Side-chain preferences of a minibinder against CyaY

The starting design was a helical minibinder of 79 residues, and the prediction could not settle on how it sat against its target, the iron-sulfur cluster assembly protein CyaY from Pseudomonadota. Every structure and binding outcome here was computed rather than measured.

Target: MNESEFNRRVDDLLVEIEEALDACGADIDYETVGGILTLTFDDDSKVIVNRQTPMRQVWVAARSGGFHFNYDTARDAWISDRDGESLFDAMGRYCSQQAGRELVLRSV

Starting design: PSEAEKEKIRALLYNIKALLLLLKDIFAKGEAQGPENPKGFLRDVREQLMKMYNDPASAFLIDEIKSLIKTASDTIKNN

Predicted structure:
Amino acid sequence: MNESEFNRRVDDLLVEIEEALDACGADIDYETVGGILTLTFDDDSKVIVNRQTPMRQVWVAARSGGFHFNYDTARDAWISDRDGESLFDAMGRYCSQQAGRELVLRSV
Amino acid sequence: PSEAEKEKIRALLYNIKALLLLLKDIFAKGEAQGPENPKGFLRDVREQLMKMYNDPASAFLIDEIKSLIKTASDTIKNN
Repeated sequence: MNESEFNRRVDDLLVEIEEALDACGADIDYETVGGILTLTFDDDSKVIVNRQTPMRQVWVAARSGGFHFNYDTARDAWISDRDGESLFDAMGRYCSQQAGRELVLRSV
Repeated sequence: PSEAEKEKIRALLYNIKALLLLLKDIFAKGEAQGPENPKGFLRDVREQLMKMYNDPASAFLIDEIKSLIKTASDTIKNN
């Protein structure tokens, strides 16, 4: 995947995450600055979604640690290089931990 | 590099810097818990900074790149 295609897919991904956050009904503040999406929770903890263009990866930093996701064409999804979890399933877990209640994020 | 290429390189460095500063803050607060090794993640960040340092296209930002490499190295050493 070339740099231009990678950046387009990440731009689409960030929009999808924002829409999922709006749809999940949780009061999670989010802001995208310089292509980095930052979620802020009531306790001031963060989840940061950051692109790593040279690696063609999306990196997510959360309270539980840092995670790397590759785009999987066959699944049409961003997939963890560690355990094969989808980015949206992982984000649901990070957001649940930091919001203090169960949340499910779904790609719309 | 063109001004458009410089802006892309600045954006890349900003992304790496923001992630590094977040990770540093997480370690300072003791919030780095869970199955993922956050120290390994800091090493990934430092590796990306080293690649930029060695790329001639990034030379116009070399002093900031060097400073961020030191910050990453110090954060790894102290945690």

Each design was made from, and compared with, the working design, meaning the best one up to that point. All mutations were in the binder.

1. The I16L variant's predicted grip on the target was no tighter or looser than before. Exchanging one aliphatic side chain for another in helix 1 left the binder without a reliable placement, and the mutation was dropped.

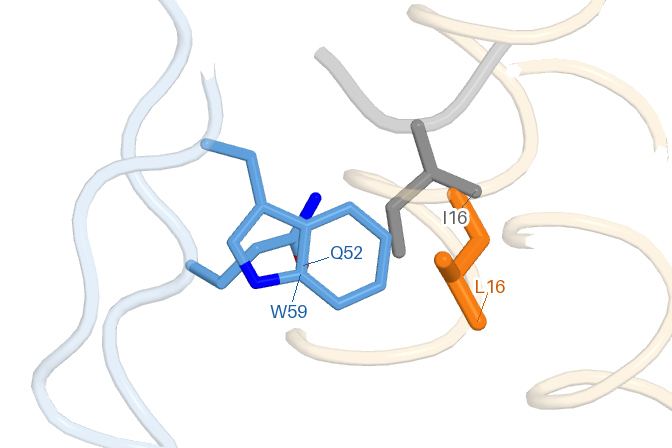
I16L near target Gln52 and Trp59, with the old side chain in gray, the new one in orange and target residues in blue. Each close-up shows one of several predicted models, with close polar atoms joined by dashes; the text follows the consensus of the predictions, so the two can differ.

2. For I16R with E36F, predicted binding went down. These put a positive charge in helix 1 and an aromatic ring in place of an acid in helix 2. Neither version docked convincingly, so contacts could not explain the decline, and the starting design stayed.

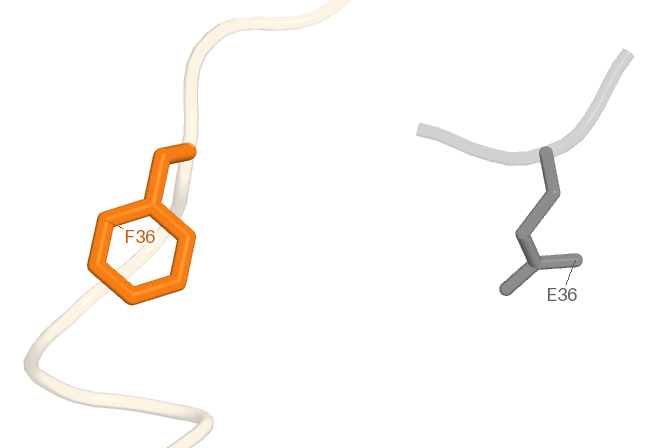
E36F, with the old binder laid onto the new pose and no target residue close enough to draw.

3. By the model's reckoning, the L19P and G34D variant was a far stronger binder, and it became the working design. The binder now had a defined position, with Pro19 of helix 1 resting against target Asn50, while Asp34, in a loop, made no lasting contact. Proline usually strains a helix, but its compact ring may have fitted where leucine could not. Aspartate could also have restrained the loop, so neither mutation could claim the gain alone.

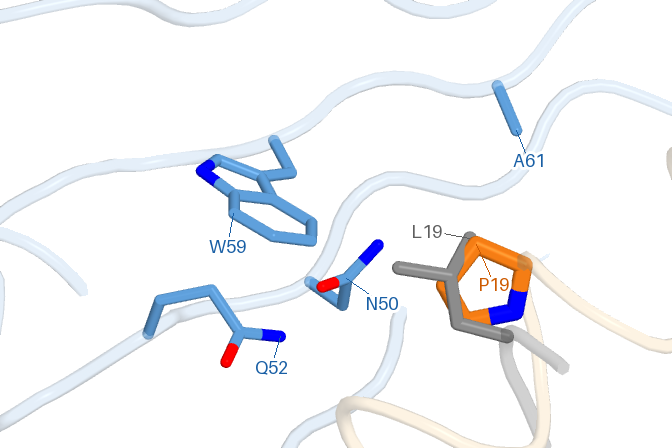
L19P with target Asn50, Gln52, Trp59 and Ala61.

4. With I16V applied, modelled binding was maintained. Both side chains only grazed target Gln52, so the missing methyl group probably had little to do there. Binder Val45 picked up a contact with target Trp59 to no evident benefit, and Ile16 stayed.

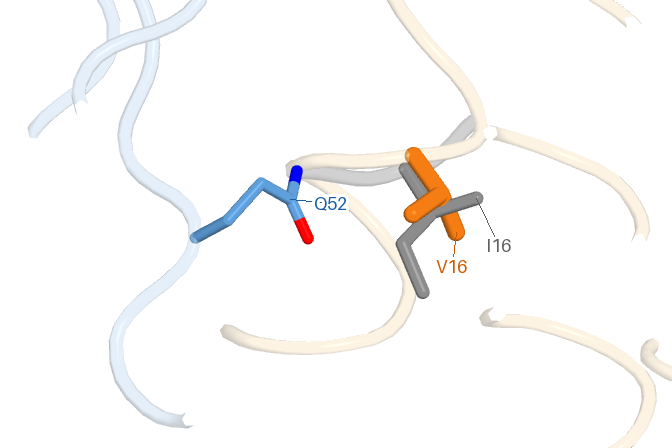
I16V beside target Gln52.

5. The L12K variant's predicted grip was far looser. Leu12, in helix 1, had lain against target Pro54, which the lysine hardly reached. A proline ring offers a nonpolar surface and nothing to pair with a charge, which likely explained the loss. A new backbone hydrogen bond from binder Asn15 to target Asn50 did not compensate, and Leu12 was kept.

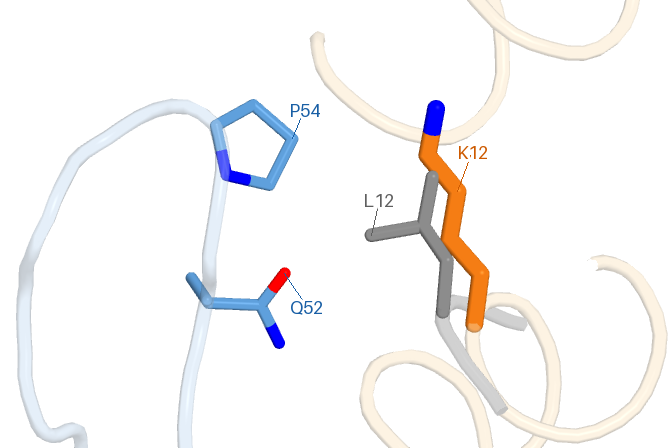
L12K with target Gln52 and Pro54.

6. For E31R, computed binding went down. The binder's loop residue Glu31 had formed a salt bridge with target Arg63, whereas arginine merely brushed it. The reversal presumably traded an attraction for repulsion between two positive groups, and it was discarded.

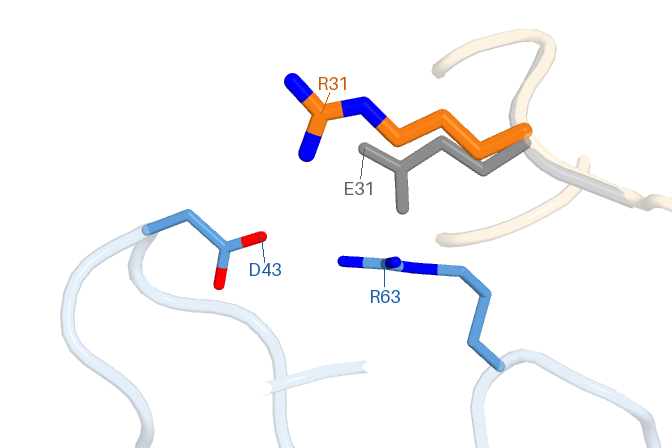
E31R with target Asp43 and Arg63.

7. The model rated the Y14E, I26D and Q33L variant a far weaker binder than the working design. Beforehand, binder Tyr14 had skimmed target Ile36, Ile26 had leaned on target Arg63, and Gln33 had hydrogen-bonded to target Gln97. Afterward the binder could not be placed reliably. Two new acids on helix 1 may have been costly to bury, but the effects could not be separated, and all three were dropped.

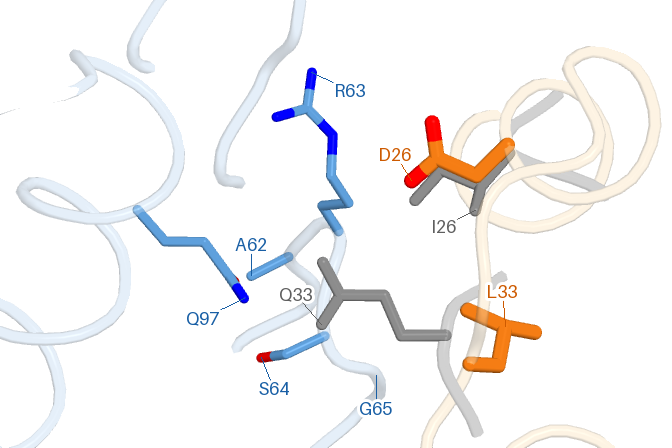
Q33L and I26D, with the variant laid onto the earlier design's pose, near target Ala62, Arg63, Ser64, Gly65 and Gln97.

8. With K8R, L12F and E31Q applied, predicted binding was greatly reduced. In helix 1, Arg8 preserved the salt bridge to target Glu3 and Phe12 still met target Pro54, but in the loop Gln31 gave up the bridge to target Arg63. Binder Leu22 also came away from target Lys46, and binder Gln48 from target Met55 and Trp59. The lost charge and a shift caused by the larger ring were both plausible causes. None of the three was kept.

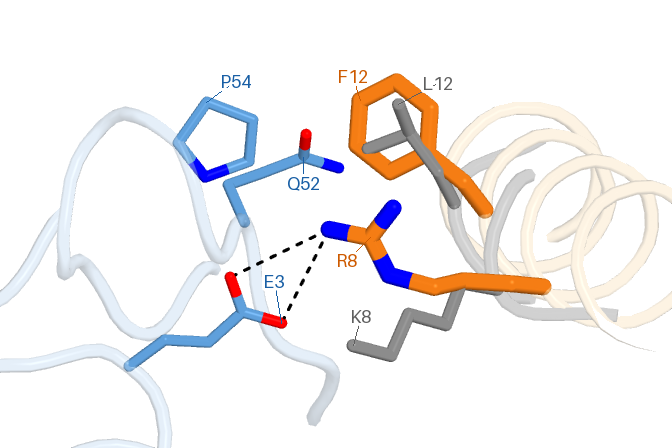
L12F and K8R with target Glu3, Gln52 and Pro54.

9. The E31Y variant's modelled grip was looser than before. Tyrosine did lie against target Arg63, but could not reproduce the salt bridge. Together with E31R, this suggested that the loop position needed a negative charge more than simple contact, and Glu31 remained.

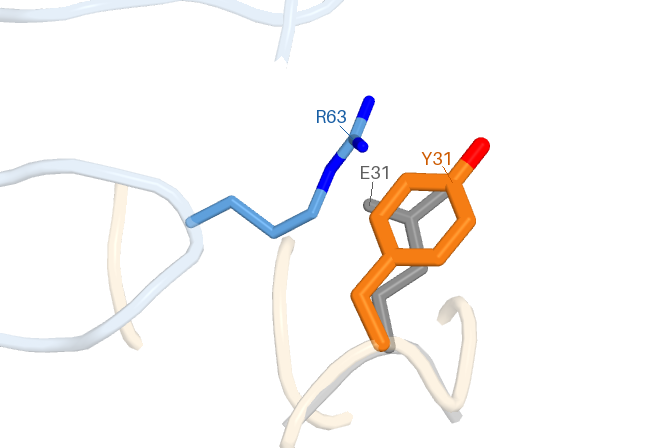
E31Y beside target Arg63.

10. For Y14A, predicted binding went up, and this became the working design. Alanine, like tyrosine, made only glancing contact from helix 1 with target Ile36, and binder Ile26 actually eased off target Arg63. The contacts did not explain the gain, though shedding a bulky ring that contributed little may have let the helix sit more comfortably.

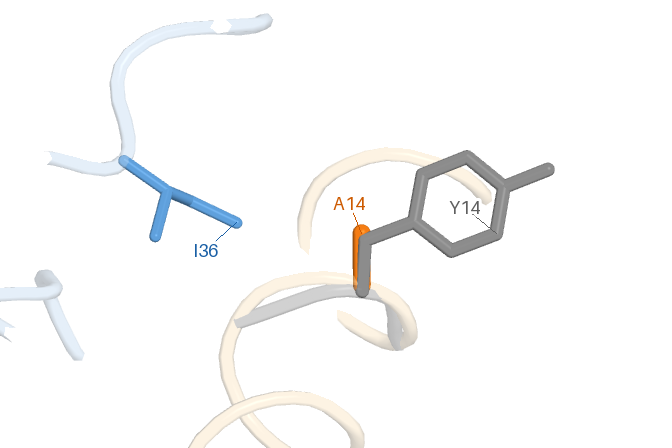
Y14A beside target Ile36.

11. By the model's reckoning, the I26V, P38A and K66E variant was a stronger binder, and all three were carried forward. In helix 1, Val26 settled against target Arg63, which isoleucine had only skirted. Ala38 in helix 2 lost most of proline's contact with target Gly65, and position 66 in helix 3 had no steady contact either way. Binder Leu22 gained packing with target Val47 and Ala62, as did binder Glu31 with Arg63. Smaller side chains may have allowed a closer fit, although no mutation was tested alone.

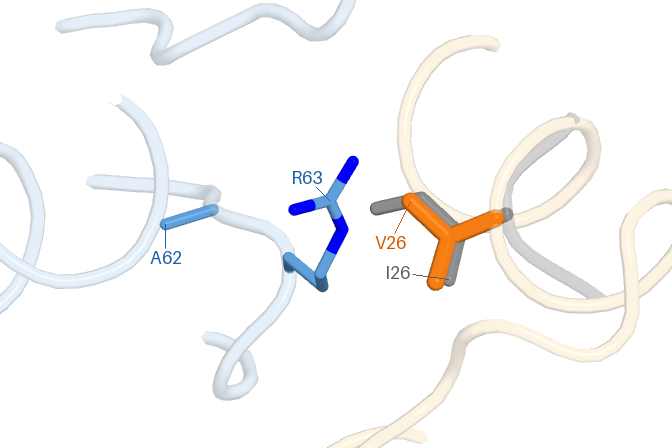
I26V with target Ala62 and Arg63.

12. With A18Y and Q33I applied, expected binding was sharply reduced. Ala18, in helix 1, had nestled against target Ile36 and Ile48, and the loop's Gln33 had held target Arg63 through packing and a hydrogen bond between backbones. The variant had no dependable placement and was discarded. A tyrosine crowding a methyl-sized space seemed the likelier cause, but the branched isoleucine could also have disturbed the loop.

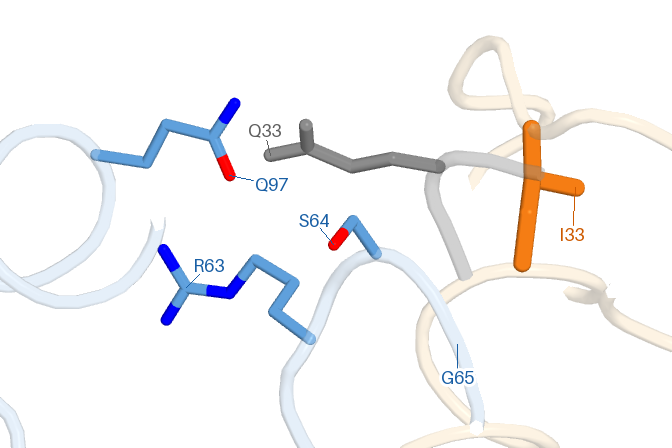
Q33I with target Arg63, Ser64, Gly65 and Gln97.

13. The V45W variant's predicted grip was far looser. Val45, in helix 2, had scarcely met target Trp59, while tryptophan pressed against target Asn50, Gln52 and Trp59. However, binder Leu12 lost target Pro54, and binder Asn15 lost its packing with target Asn50 and Arg51, despite gaining a backbone hydrogen bond. The indole seemed to make its own contacts by displacing helix 1, and Val45 stayed.

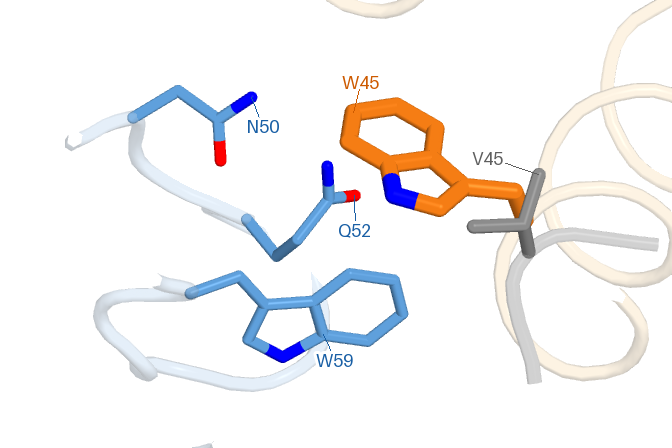
V45W with target Asn50, Gln52 and Trp59.

14. For I16L, Q33L and A57K together, computed binding stayed put. Leu16 made fuller contact with target Gln52, and Leu33 kept the backbone bond to target Arg63 while also reaching Ser64 and Gln97. Loop position 57 remained off the interface. Binder Asp44 and Gln48 both slipped off target Trp59, perhaps cancelling any gain, and the working design was unchanged.

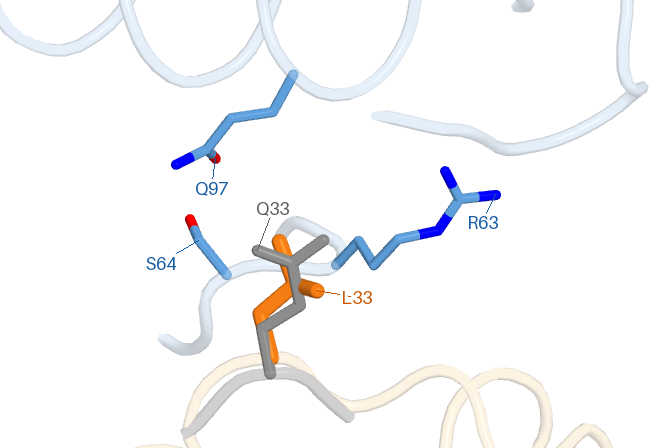
Q33L with target Arg63, Ser64 and Gln97.

15. The model judged the K8R variant about as good a binder as the working design. Arginine formed a salt bridge with target Glu3, which Lys8 by now only grazed. Ion pairs open to water often add little, which may be why this one brought no advantage, and it was not adopted.

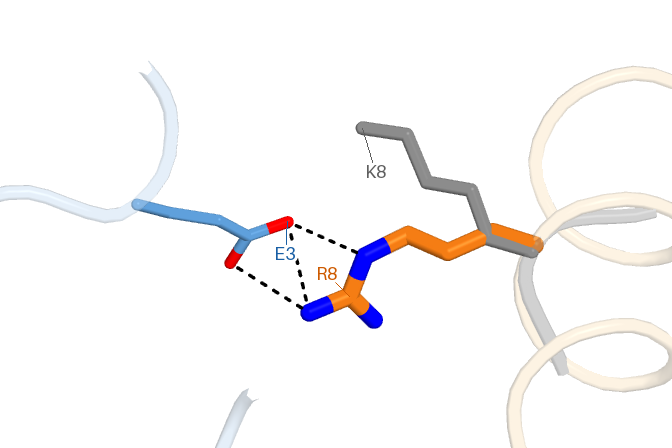
K8R beside target Glu3.

16. With N37H applied, predicted binding was maintained. In helix 2, histidine retained asparagine's hydrogen bond to the backbone of target Gly66, added one to target Arg82, and lay against that residue, Gly65 and Phe67. The loss of binder Gln33's backbone bond to target Arg63 and of binder Asp44's contact with target Trp59 apparently offset this, so Asn37 remained.

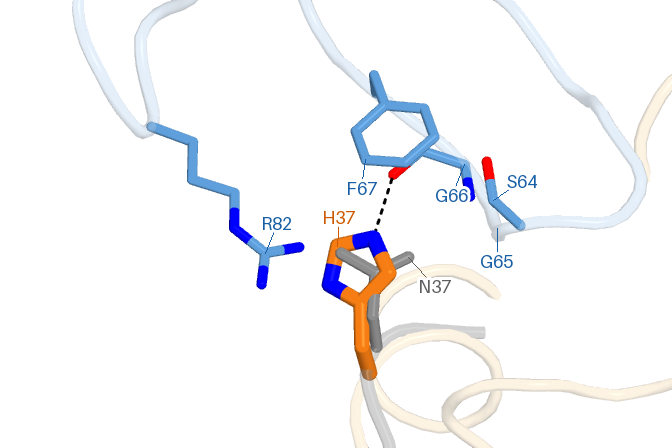
N37H with target Ser64, Gly65, Gly66, Phe67 and Arg82.

17. The L23I and D34N variant's modelled grip was no tighter or looser than before. In helix 1, Ile23 added target Ala61 to leucine's contact with Gly65, while position 34 still only brushed target Ser64. Binder Phe41 traded target Phe67 for Ala61. Neither mutation was kept, but the result suggested that Asp34's charge was not essential.

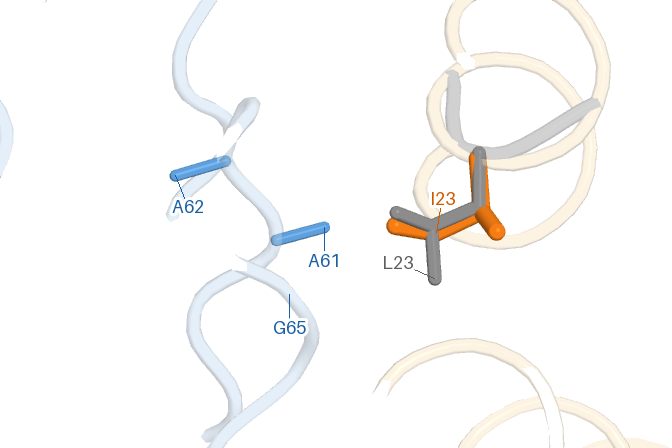
L23I with target Ala61, Ala62 and Gly65.

18. For L23Y, Q48R and A59K, predicted binding fell steeply. Tyr23 hydrogen-bonded to the target backbone at Ala62, Gly65 and Gly66. Arg48, in helix 2, kept glutamine's contacts with target Met55 and Trp59 and added Gln52 and Pro54, while loop position 59 stayed clear. Yet binder Leu22 lost target Ala62, and binder Val26 and Glu31 lost their packing with target Arg63. The longer side chains may have propped that region open, and the set was rejected.

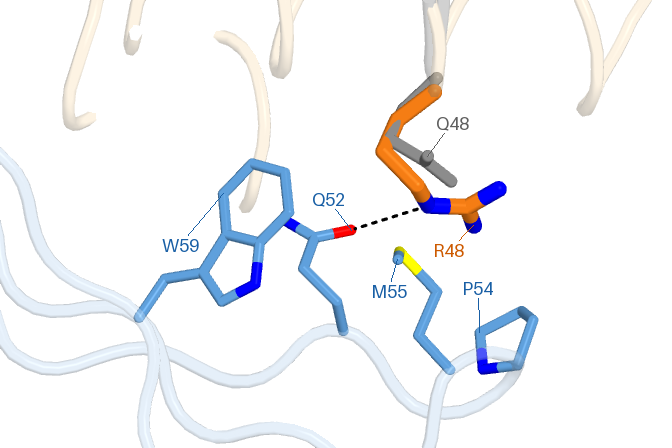
Q48R with target Gln52, Pro54, Met55 and Trp59.

19. By the model's reckoning, the I16E, E31F and Q33F variant was a far weaker binder. Ile16 had been marginal beside target Gln52, but Glu31 and Gln33 had both held target Arg63, and the variant found no convincing position. Losing the salt bridge probably contributed, though the other mutations could not be cleared. None was kept.

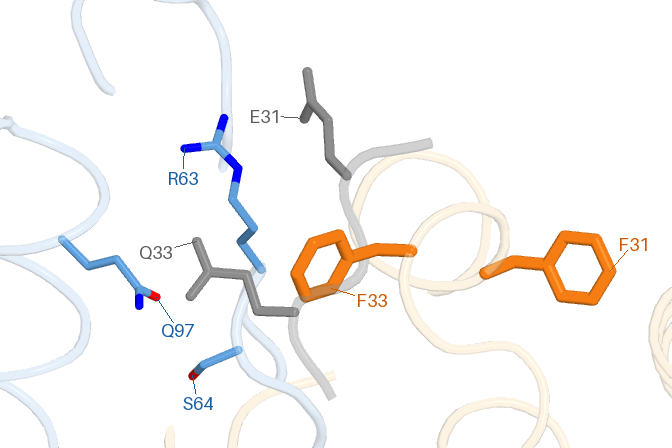
Q33F and E31F, with the variant laid onto the earlier design's pose, near target Arg63, Ser64 and Gln97.

The best overall was design 11, carrying Y14A, L19P, I26V, G34D, P38A and K66E. It was predicted to bind far better than the start, with a confidently modelled interface.

Final design: PSEAEKEKIRALLANIKAPLLLLKDVFAKGEAQDPENAKGFLRDVREQLMKMYNDPASAFLIDEIESLIKTASDTIKNN

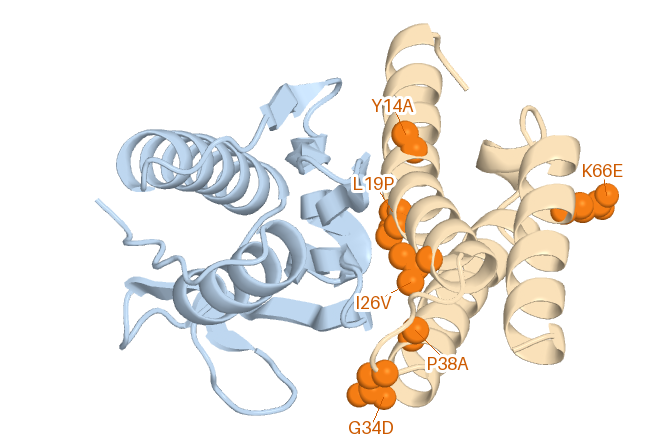
The whole final complex, with the target in pale blue, the binder in pale orange and side chains that differ from the start as orange spheres.

The predictions favored compact, mostly nonpolar side chains along binder helix 1: Leu12 on target Pro54, Ala18 on Ile36 and Ile48, Pro19 on Asn50, Leu22 across the strands around Ile48 and Ala61, and Val26 on Arg63. Alanine was preferred to tyrosine at position 14, and binder Asn15 supplied hydrogen bonds to target Arg51 and Gln52.

In the loop, they favored an acid at position 31 to pair with target Arg63, while position 33 could make its backbone bond as glutamine or leucine. From helix 2, polar Asn37 bonded to target Gly66, and aromatic Phe41, with Asp44 and Gln48, covered target Trp59 and its neighbours.

They disfavored lysine at 12, loss of the acid at 31 and tryptophan at 45, and, less certainly because other mutations came along, larger residues at 18, 23 and 48. Extra contacts did not improve predicted binding when a bigger side chain gained them at the expense of established ones.